# Nanobody swaps against acetyltransferase Pat

The target was the bacterial acetyltransferase Pat.

Target sequence: MLAARIEMMQQMPIFGAIGAEAIEFLLAPAPLVTVRGGDFFFREGDPAASMFVLETGHVTVSKSWQGHELLLRRFAPGDCFGEMALLDLFPRSASVRADEDCDAIELTPENLYRLFERDAEQFALIQMNIGREMSRRLRATDELLFRARMGETLEAPQRIARAS

Starting nanobody (the binder), numbered sequentially like the target: QVQLVETGGGLVQAGGSLRLSCATSGFTISNKLSGWYRQAPGKERELVASIYFLDMTYYADSVKGRFTISRDNAKNTISLEMNSLKPDDTAVYYCNIVLKGRPGETNWGQGTQVTVSS

Predicted complex (target, then binder):
Amino acid sequence: MLAARIEMMQQMPIFGAIGAEAIEFLLAPAPLVTVRGGDFFFREGDPAASMFVLETGHVTVSKSWQGHELLLRRFAPGDCFGEMALLDLFPRSASVRADEDCDAIELTPENLYRLFERDAEQFALIQMNIGREMSRRLRATDELLFRARMGETLEAPQRIARAS
Amino acid sequence: QVQLVETGGGLVQAGGSLRLSCATSGFTISNKLSGWYRQAPGKERELVASIYFLDMTYYADSVKGRFTISRDNAKNTISLEMNSLKPDDTAVYYCNIVLKGRPGETNWGQGTQVTVSS
Repeated sequence: MLAARIEMMQQMPIFGAIGAEAIEFLLAPAPLVTVRGGDFFFREGDPAASMFVLETGHVTVSKSWQGHELLLRRFAPGDCFGEMALLDLFPRSASVRADEDCDAIELTPENLYRLFERDAEQFALIQMNIGREMSRRLRATDELLFRARMGETLEAPQRIARAS
Repeated sequence: QVQLVETGGGLVQAGGSLRLSCATSGFTISNKLSGWYRQAPGKERELVASIYFLDMTYYADSVKGRFTISRDNAKNTISLEMNSLKPDDTAVYYCNIVLKGRPGETNWGQGTQVTVSS
């Protein structure tokens, strides 16, 4: 069961090309956290101590504006979130709530530093995987921003001219 | 038993200094995210400063350059040196520690009042 679980984790983007020994090493000190449906992994403004890799369940990312919740995105098994905490110490920029019971791997800067001490190549590969996920999310955010700016522009005379 | 006790608050004139201290017991603070928050009446609690693994630090823009957070792992204490205090710094100050394995949970002290008169 452990071997099958590790093989499943190796299918996740964050663990691409990561060896079984490295995954076992990361799991040993705190292999899983569980968050019940309706509860939060963290809230906007919380101290940002760790990232999470979702193993089971789904989560919703939201921000609060003037008492209203704005849903930004959802994550599914294999996705990671909270990853910017490993690169900076800024407070959580959004809330993440479990939509159902979730299991996730919690990774801290210390967890990754211990891996670096043991196997710097595997550490570098995980960092590259995190970077790729951040790059994909930045490109998606840029596209959303572009569409939002086009929506503002197309509500002006230019939009009327195109429709006609 | 996790306990956090803040001390060092008080009344001070604008431009003055205070040093807050947070004594912790029931756990070690090495490599845990530790921080100081503040809450003024009618406002939400806000992060003031934090310190984490390898002594990496964060400061809110409103206090950057005036406040310094530090940690003594041997004494299990977290300190906040506050200089050039302003009336807007008036609040109850809380320390907290983030424990791994319980996402979304933080540990709060009782708080210490800081009042800055103009």

Every structure and outcome here was computed, with each verdict resting on a predicted interface rather than an experiment.

## Mutant 1

Together, T57I in CDR2 and T106I in CDR3 were expected to enhance affinity over the starting nanobody. Binder T106 had only grazed Pat's P47, whereas isoleucine packed against both D46 and P47. Binder position 57 gained a light touch on Pat's L89. Extra nonpolar surface plausibly helped at either site, and this mutant became the current lead.

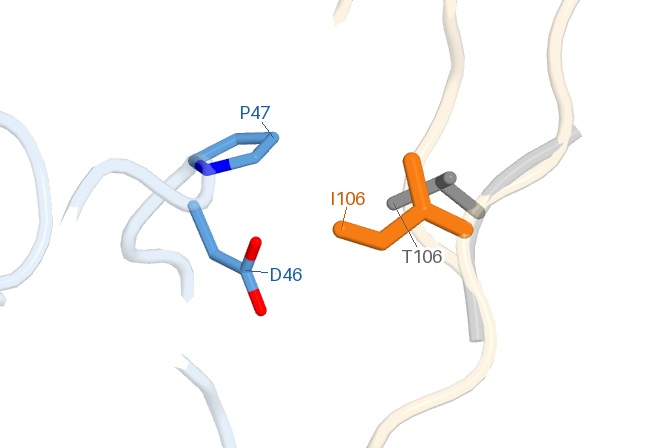
T106I beside Pat's D46 and P47, with the old side chain gray, the new one orange and target residues blue. Each close-up shows one of several predicted models, with close polar atoms joined by dashes; some don't hold up in repeat predictions, and the text doesn't count them.

## Mutant 2

N31L in CDR1, with G101S and I106L in CDR3, was expected to reduce affinity sharply. The model could not place this mutant confidently. In the current lead, N31 hydrogen-bonded to Pat's E110, which a leucine side chain cannot do, and the G101 backbone bonded to Pat's E106. Any of the three swaps could have been responsible.

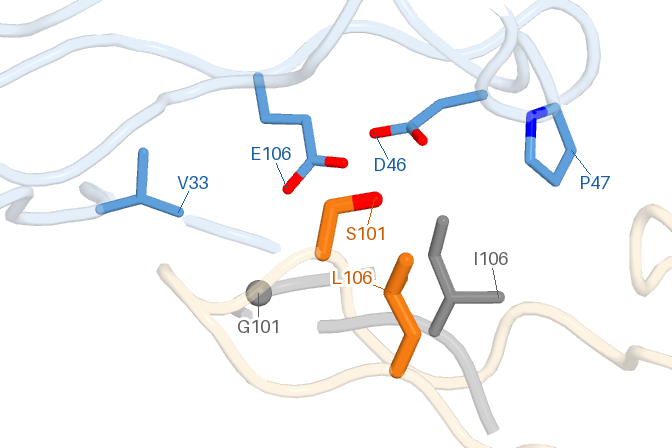
G101S and I106L laid onto the earlier pose, with Pat's V33, D46, P47 and E106.

## Mutant 3

Combining L33F in CDR1, S50L in CDR2 and I106L was expected to reduce affinity greatly. No reliable pose emerged. Binder L33 had rested on Pat's P47, A48 and A49, and binder S50 had skimmed Pat's L89. Larger side chains may have crowded these loops, though no swap was isolated.

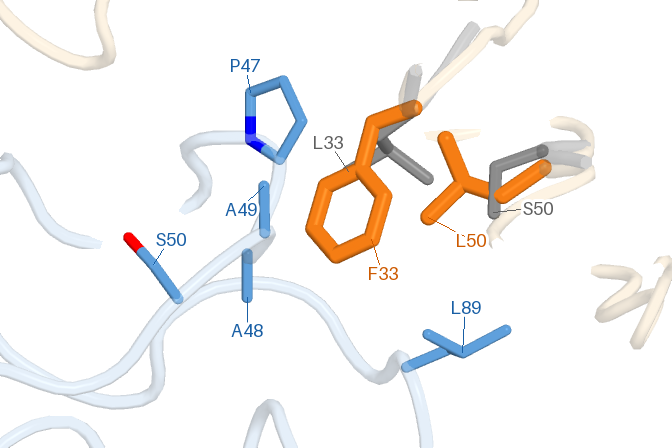
L33F and S50L laid onto the earlier pose, near Pat's P47, A48, A49 and L89.

## Mutant 4

Reverting position 57 with I57T was expected to reduce affinity. Both side chains merely brushed Pat's L89, so the contacts did not explain the difference. The result did suggest that isoleucine here had contributed to mutant 1's gain, and I57 stayed.

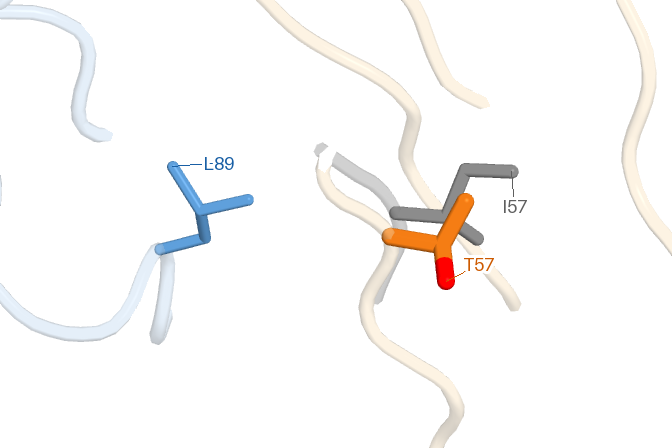
I57T next to Pat's L89.

## Mutant 5

The CDR3 swap V98M was expected to reduce affinity. Methionine packed on Pat's P47 and A49, as valine had, but other contacts slipped. Binder L33 left Pat's A48, and binder K100 lost its packing on Pat's E106 and its hydrogen bond to N111. The longer side chain may have nudged its neighbours, and the current lead was unchanged.

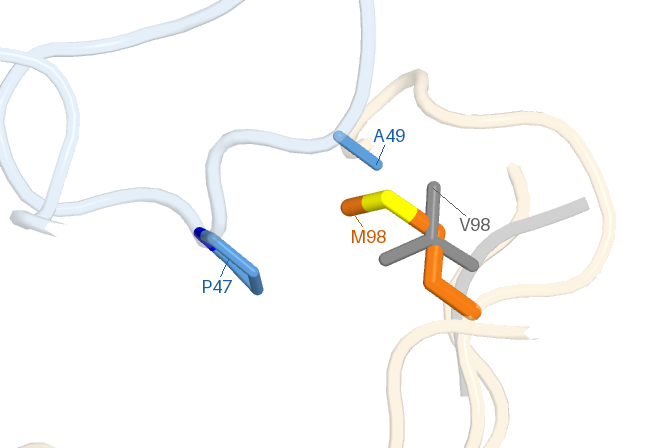
V98M beside Pat's P47 and A49.

## Mutant 6

For Y52R in CDR2, a large reduction in affinity was expected. Binder Y52 had packed against Pat's A49, L89 and P109 while hydrogen-bonding to the A49 backbone. Arginine left no convincing pose, probably because a flexible, charged chain was a poor substitute for a flat ring among nonpolar residues.

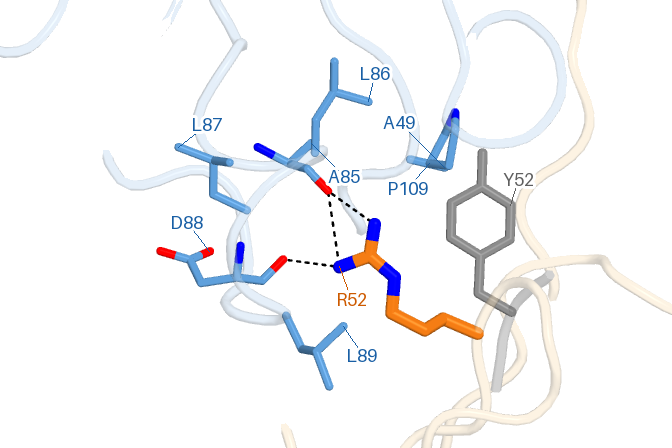
Y52R with nearby Pat residues, including A49, D88, L89 and P109.

## Mutant 7

K32D and S34T in CDR1, joined by V98M, were expected to enhance affinity. Binder positions 32 and 34 had no stable contact with Pat before or after. M98 packed only on Pat's P47, and binder K100 again lost its contacts with Pat's E106 and N111.

Since V98M alone had been unfavorable, one or both CDR1 swaps presumably helped indirectly, in a way the contacts did not reveal. All three were carried into the current lead.

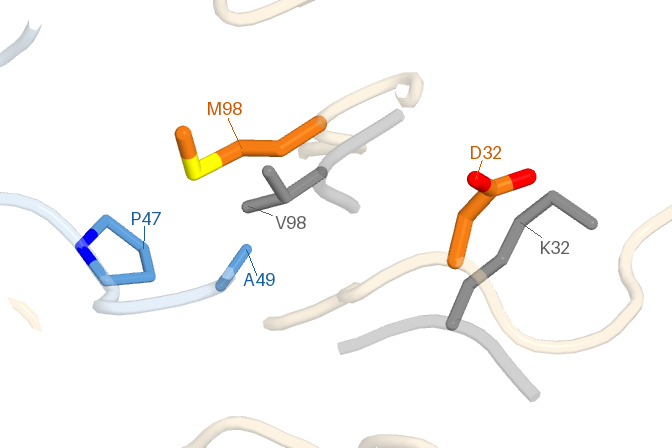
V98M and K32D, shown with Pat's P47 and A49.

## Mutant 8

The trio L33N, Y52K and F53T was expected to reduce affinity severely. Its pose was uncertain. Polar side chains had replaced L33 over Pat's P47 to A49, the Y52 ring, and F53, which had lain against Pat's E110 and Y113. Losing so much nonpolar packing was a likely cause, although the blame could not be divided.

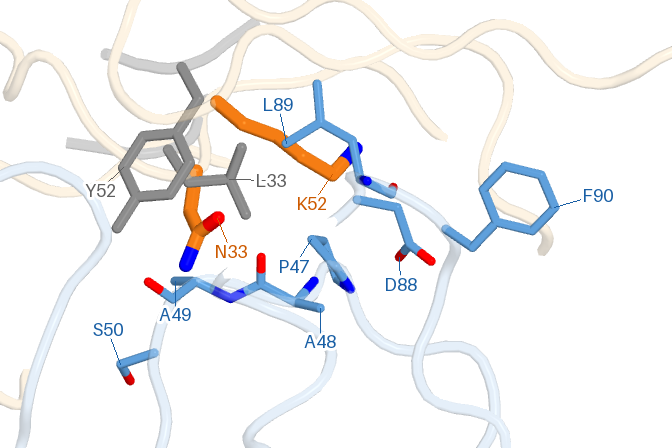
Y52K and L33N laid onto the earlier pose, near Pat's P47, A48, A49, L89 and F90.

## Mutant 9

With I57W, M98W and G101V, affinity was expected to fall steeply. The model found no dependable placement. Tryptophans added bulk where the binder had met Pat's L89 and P47, while valine restricted a backbone that had bonded to Pat's E106. Crowding or a distorted CDR3 could each have accounted for the loss.

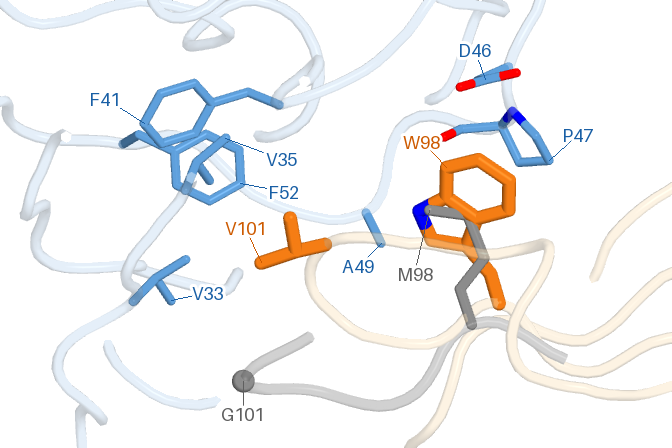
M98W and G101V among Pat residues including V33, F41, P47 and A49.

## Mutant 10

N96L in CDR3 was expected to enhance affinity. Asparagine had scarcely reached Pat's P47, but leucine packed against it, likely a better match for proline's nonpolar ring. In the binder's framework, R45 gained a salt bridge to Pat's D46, while Y37 lost a hydrogen bond to the backbone of Pat's G45. This mutant became the current lead.

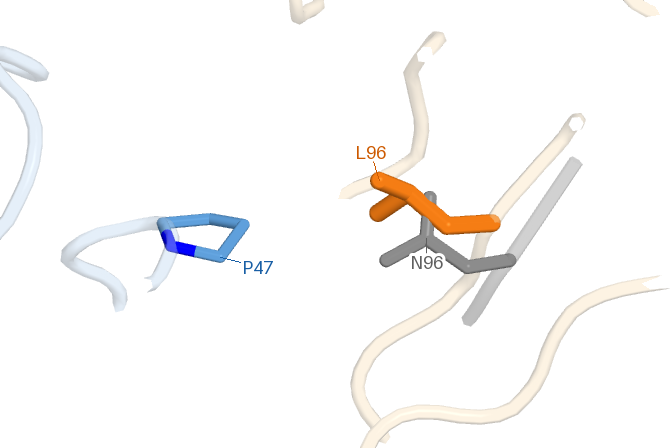
N96L next to Pat's P47.

## Mutant 11

Reduced affinity was expected from F53I in CDR2. Phenylalanine had packed on E110 and Y113 in a Pat helix, whereas isoleucine met P109 and E110 and missed Y113. An aromatic ring seemed better able to reach that tyrosine. The binder also traded R45's salt bridge for the earlier Y37 hydrogen bond.

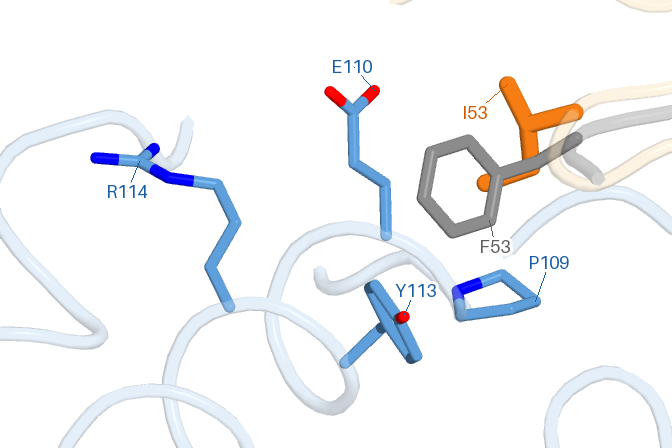
F53I beside Pat's P109, E110, Y113 and R114.

## Mutant 12

L33F, Y52N and L96I together were expected to reduce affinity substantially. Binder F33 kept leucine's contacts with Pat's P47 and A49, but I96 only grazed P47. Of tyrosine's contacts, binder N52 retained just Pat's L89, and binder F53 moved from Pat's E110 and Y113 to A49 and T108. Losing the Y52 ring may have rearranged CDR2, though the other swaps could have contributed.

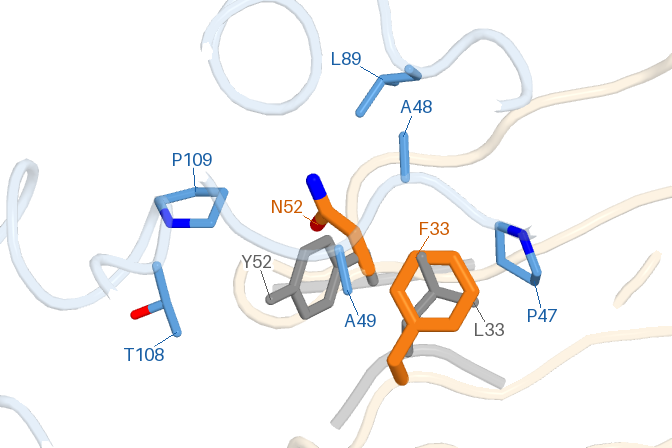
Y52N and L33F near Pat's P47, A49, L89 and P109.

## Mutant 13

On its own, Y52L was expected to reduce affinity by a wide margin. Leucine still packed on Pat's L89 but lost A49, P109 and the backbone hydrogen bond. Binder F53 also came away from Pat's Y113. Being hydrophobic was apparently insufficient here without the ring's reach and shape.

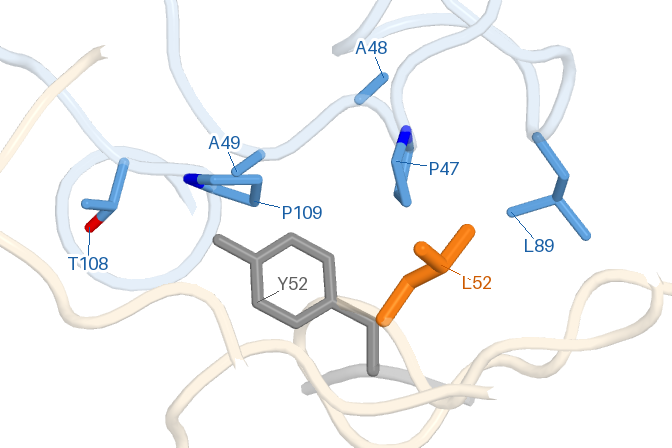
Y52L with Pat residues including A49, L89 and P109.

## Mutant 14

The CDR2 swap L54K was expected to leave affinity about the same. Lysine preserved leucine's packing on Pat's Y113 and added a hydrogen bond to it, while the bridge from binder R45 to Pat's D46 disappeared. These changes may have offset each other, or neither mattered much. The current lead kept L54.

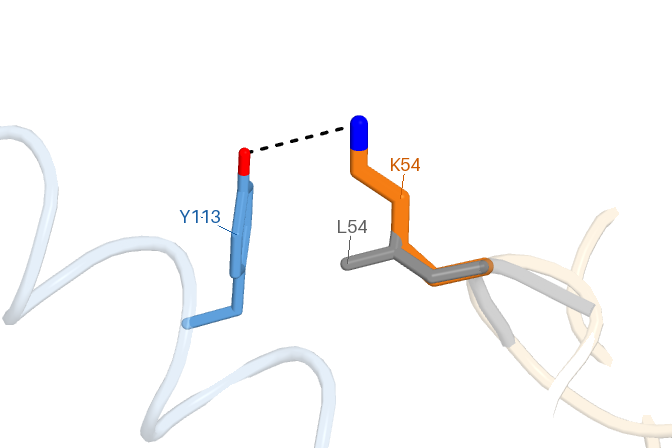
L54K next to Pat's Y113.

## Mutant 15

A major reduction in affinity was expected when S50N, I57L and G104A were combined. Binder N50 gained a hydrogen bond to the backbone of Pat's L89, but L57 lost touch with that residue. In CDR3, A104 no longer made glycine's backbone-to-backbone hydrogen bond with Pat's F41. That bond may have required glycine's flexibility, although G104A was never tried alone.

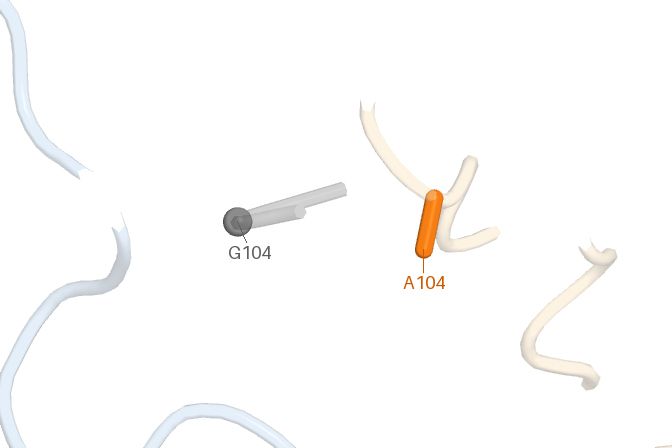
G104A with the old binder laid onto the new pose and no target residue close enough to draw.

## Mutant 16

Y52F was expected to reduce affinity. Phenylalanine kept the packing on Pat's A49, L89 and P109 but had no hydroxyl to bond with the A49 backbone. The loss was milder than with leucine or arginine, suggesting that the ring did much of the work and the hydroxyl added to it.

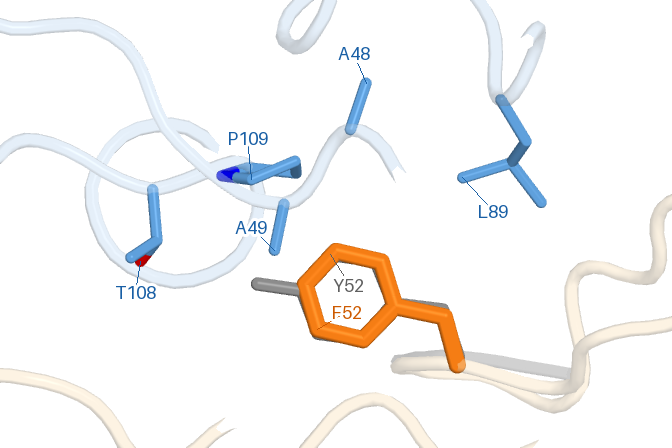
Y52F among Pat residues including A49, L89 and P109.

## Mutant 17

For K100R in CDR3, little change in affinity was expected. Lysine had packed on Pat's T108 and formed a salt bridge with E110, whereas arginine only brushed P31, E106 and E110. Binder Y37 regained its bond to Pat's G45 backbone. The lysine's salt bridge therefore seemed dispensable, at least with a positive charge retained, but the swap was not adopted.

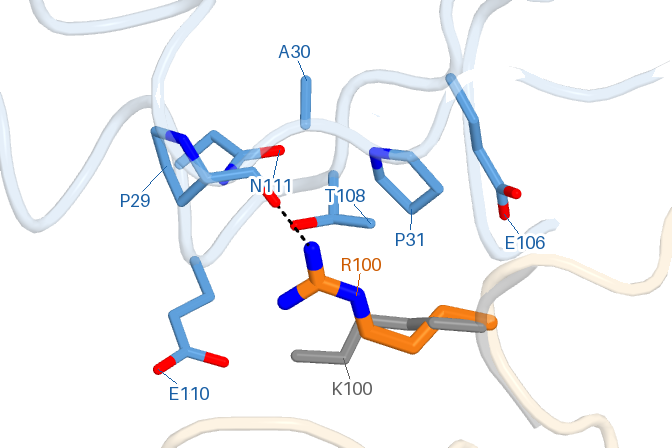
K100R near Pat residues including P31, E106, T108 and E110.

## What Pat wants from a binder

The best design was mutant 10, carrying K32D, S34T, T57I, N96L, M98 from the V98M swap, and T106I. It had a confidently modelled interface and was expected to enhance affinity greatly over the start.

Final sequence: QVQLVETGGGLVQAGGSLRLSCATSGFTISNDLTGWYRQAPGKERELVASIYFLDMIYYADSVKGRFTISRDNAKNTISLEMNSLKPDDTAVYYCLIMLKGRPGEINWGQGTQVTVSS

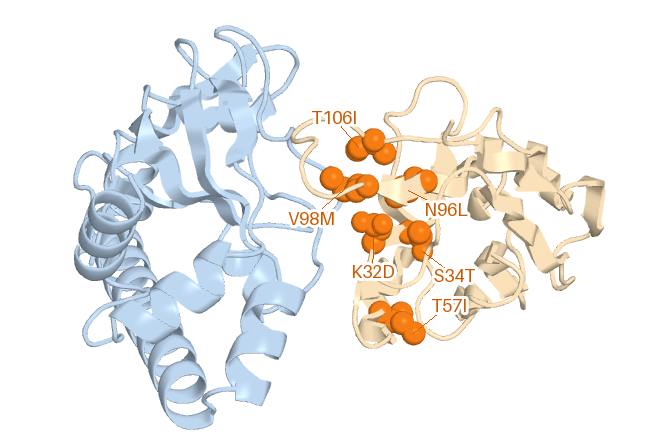
The final complex, with Pat pale blue, the binder pale orange and side chains that differ from the start as orange spheres.

The predictions favored aromatic residues in CDR2. Binder position 52 did best with tyrosine, which covered Pat's A49, L89 and P109 and bonded to the A49 backbone. Position 53 preferred phenylalanine to isoleucine against Pat's E110 and Y113. Around Pat's D46 and P47, the best design used medium-sized nonpolar side chains at binder positions 33, 96, 98 and 106, with direct evidence for leucine at 96. M98 was favorable only in the company of D32 and T34. Binder position 57 preferred isoleucine to threonine, while 54 and 100 tolerated lysine and arginine respectively.

Binder N31, G101 and G104 supplied hydrogen bonds to Pat's E110, E106 and F41, though they were changed only in combinations. Binder Y58 packed on Pat's L89 to P91, and P103 on Pat's V33, V35, F41 and F52, but neither was varied. The predictions argued most clearly against replacing Y52 and, less conclusively, against replacing the two CDR3 glycines or adding bulky rings near Pat's P47.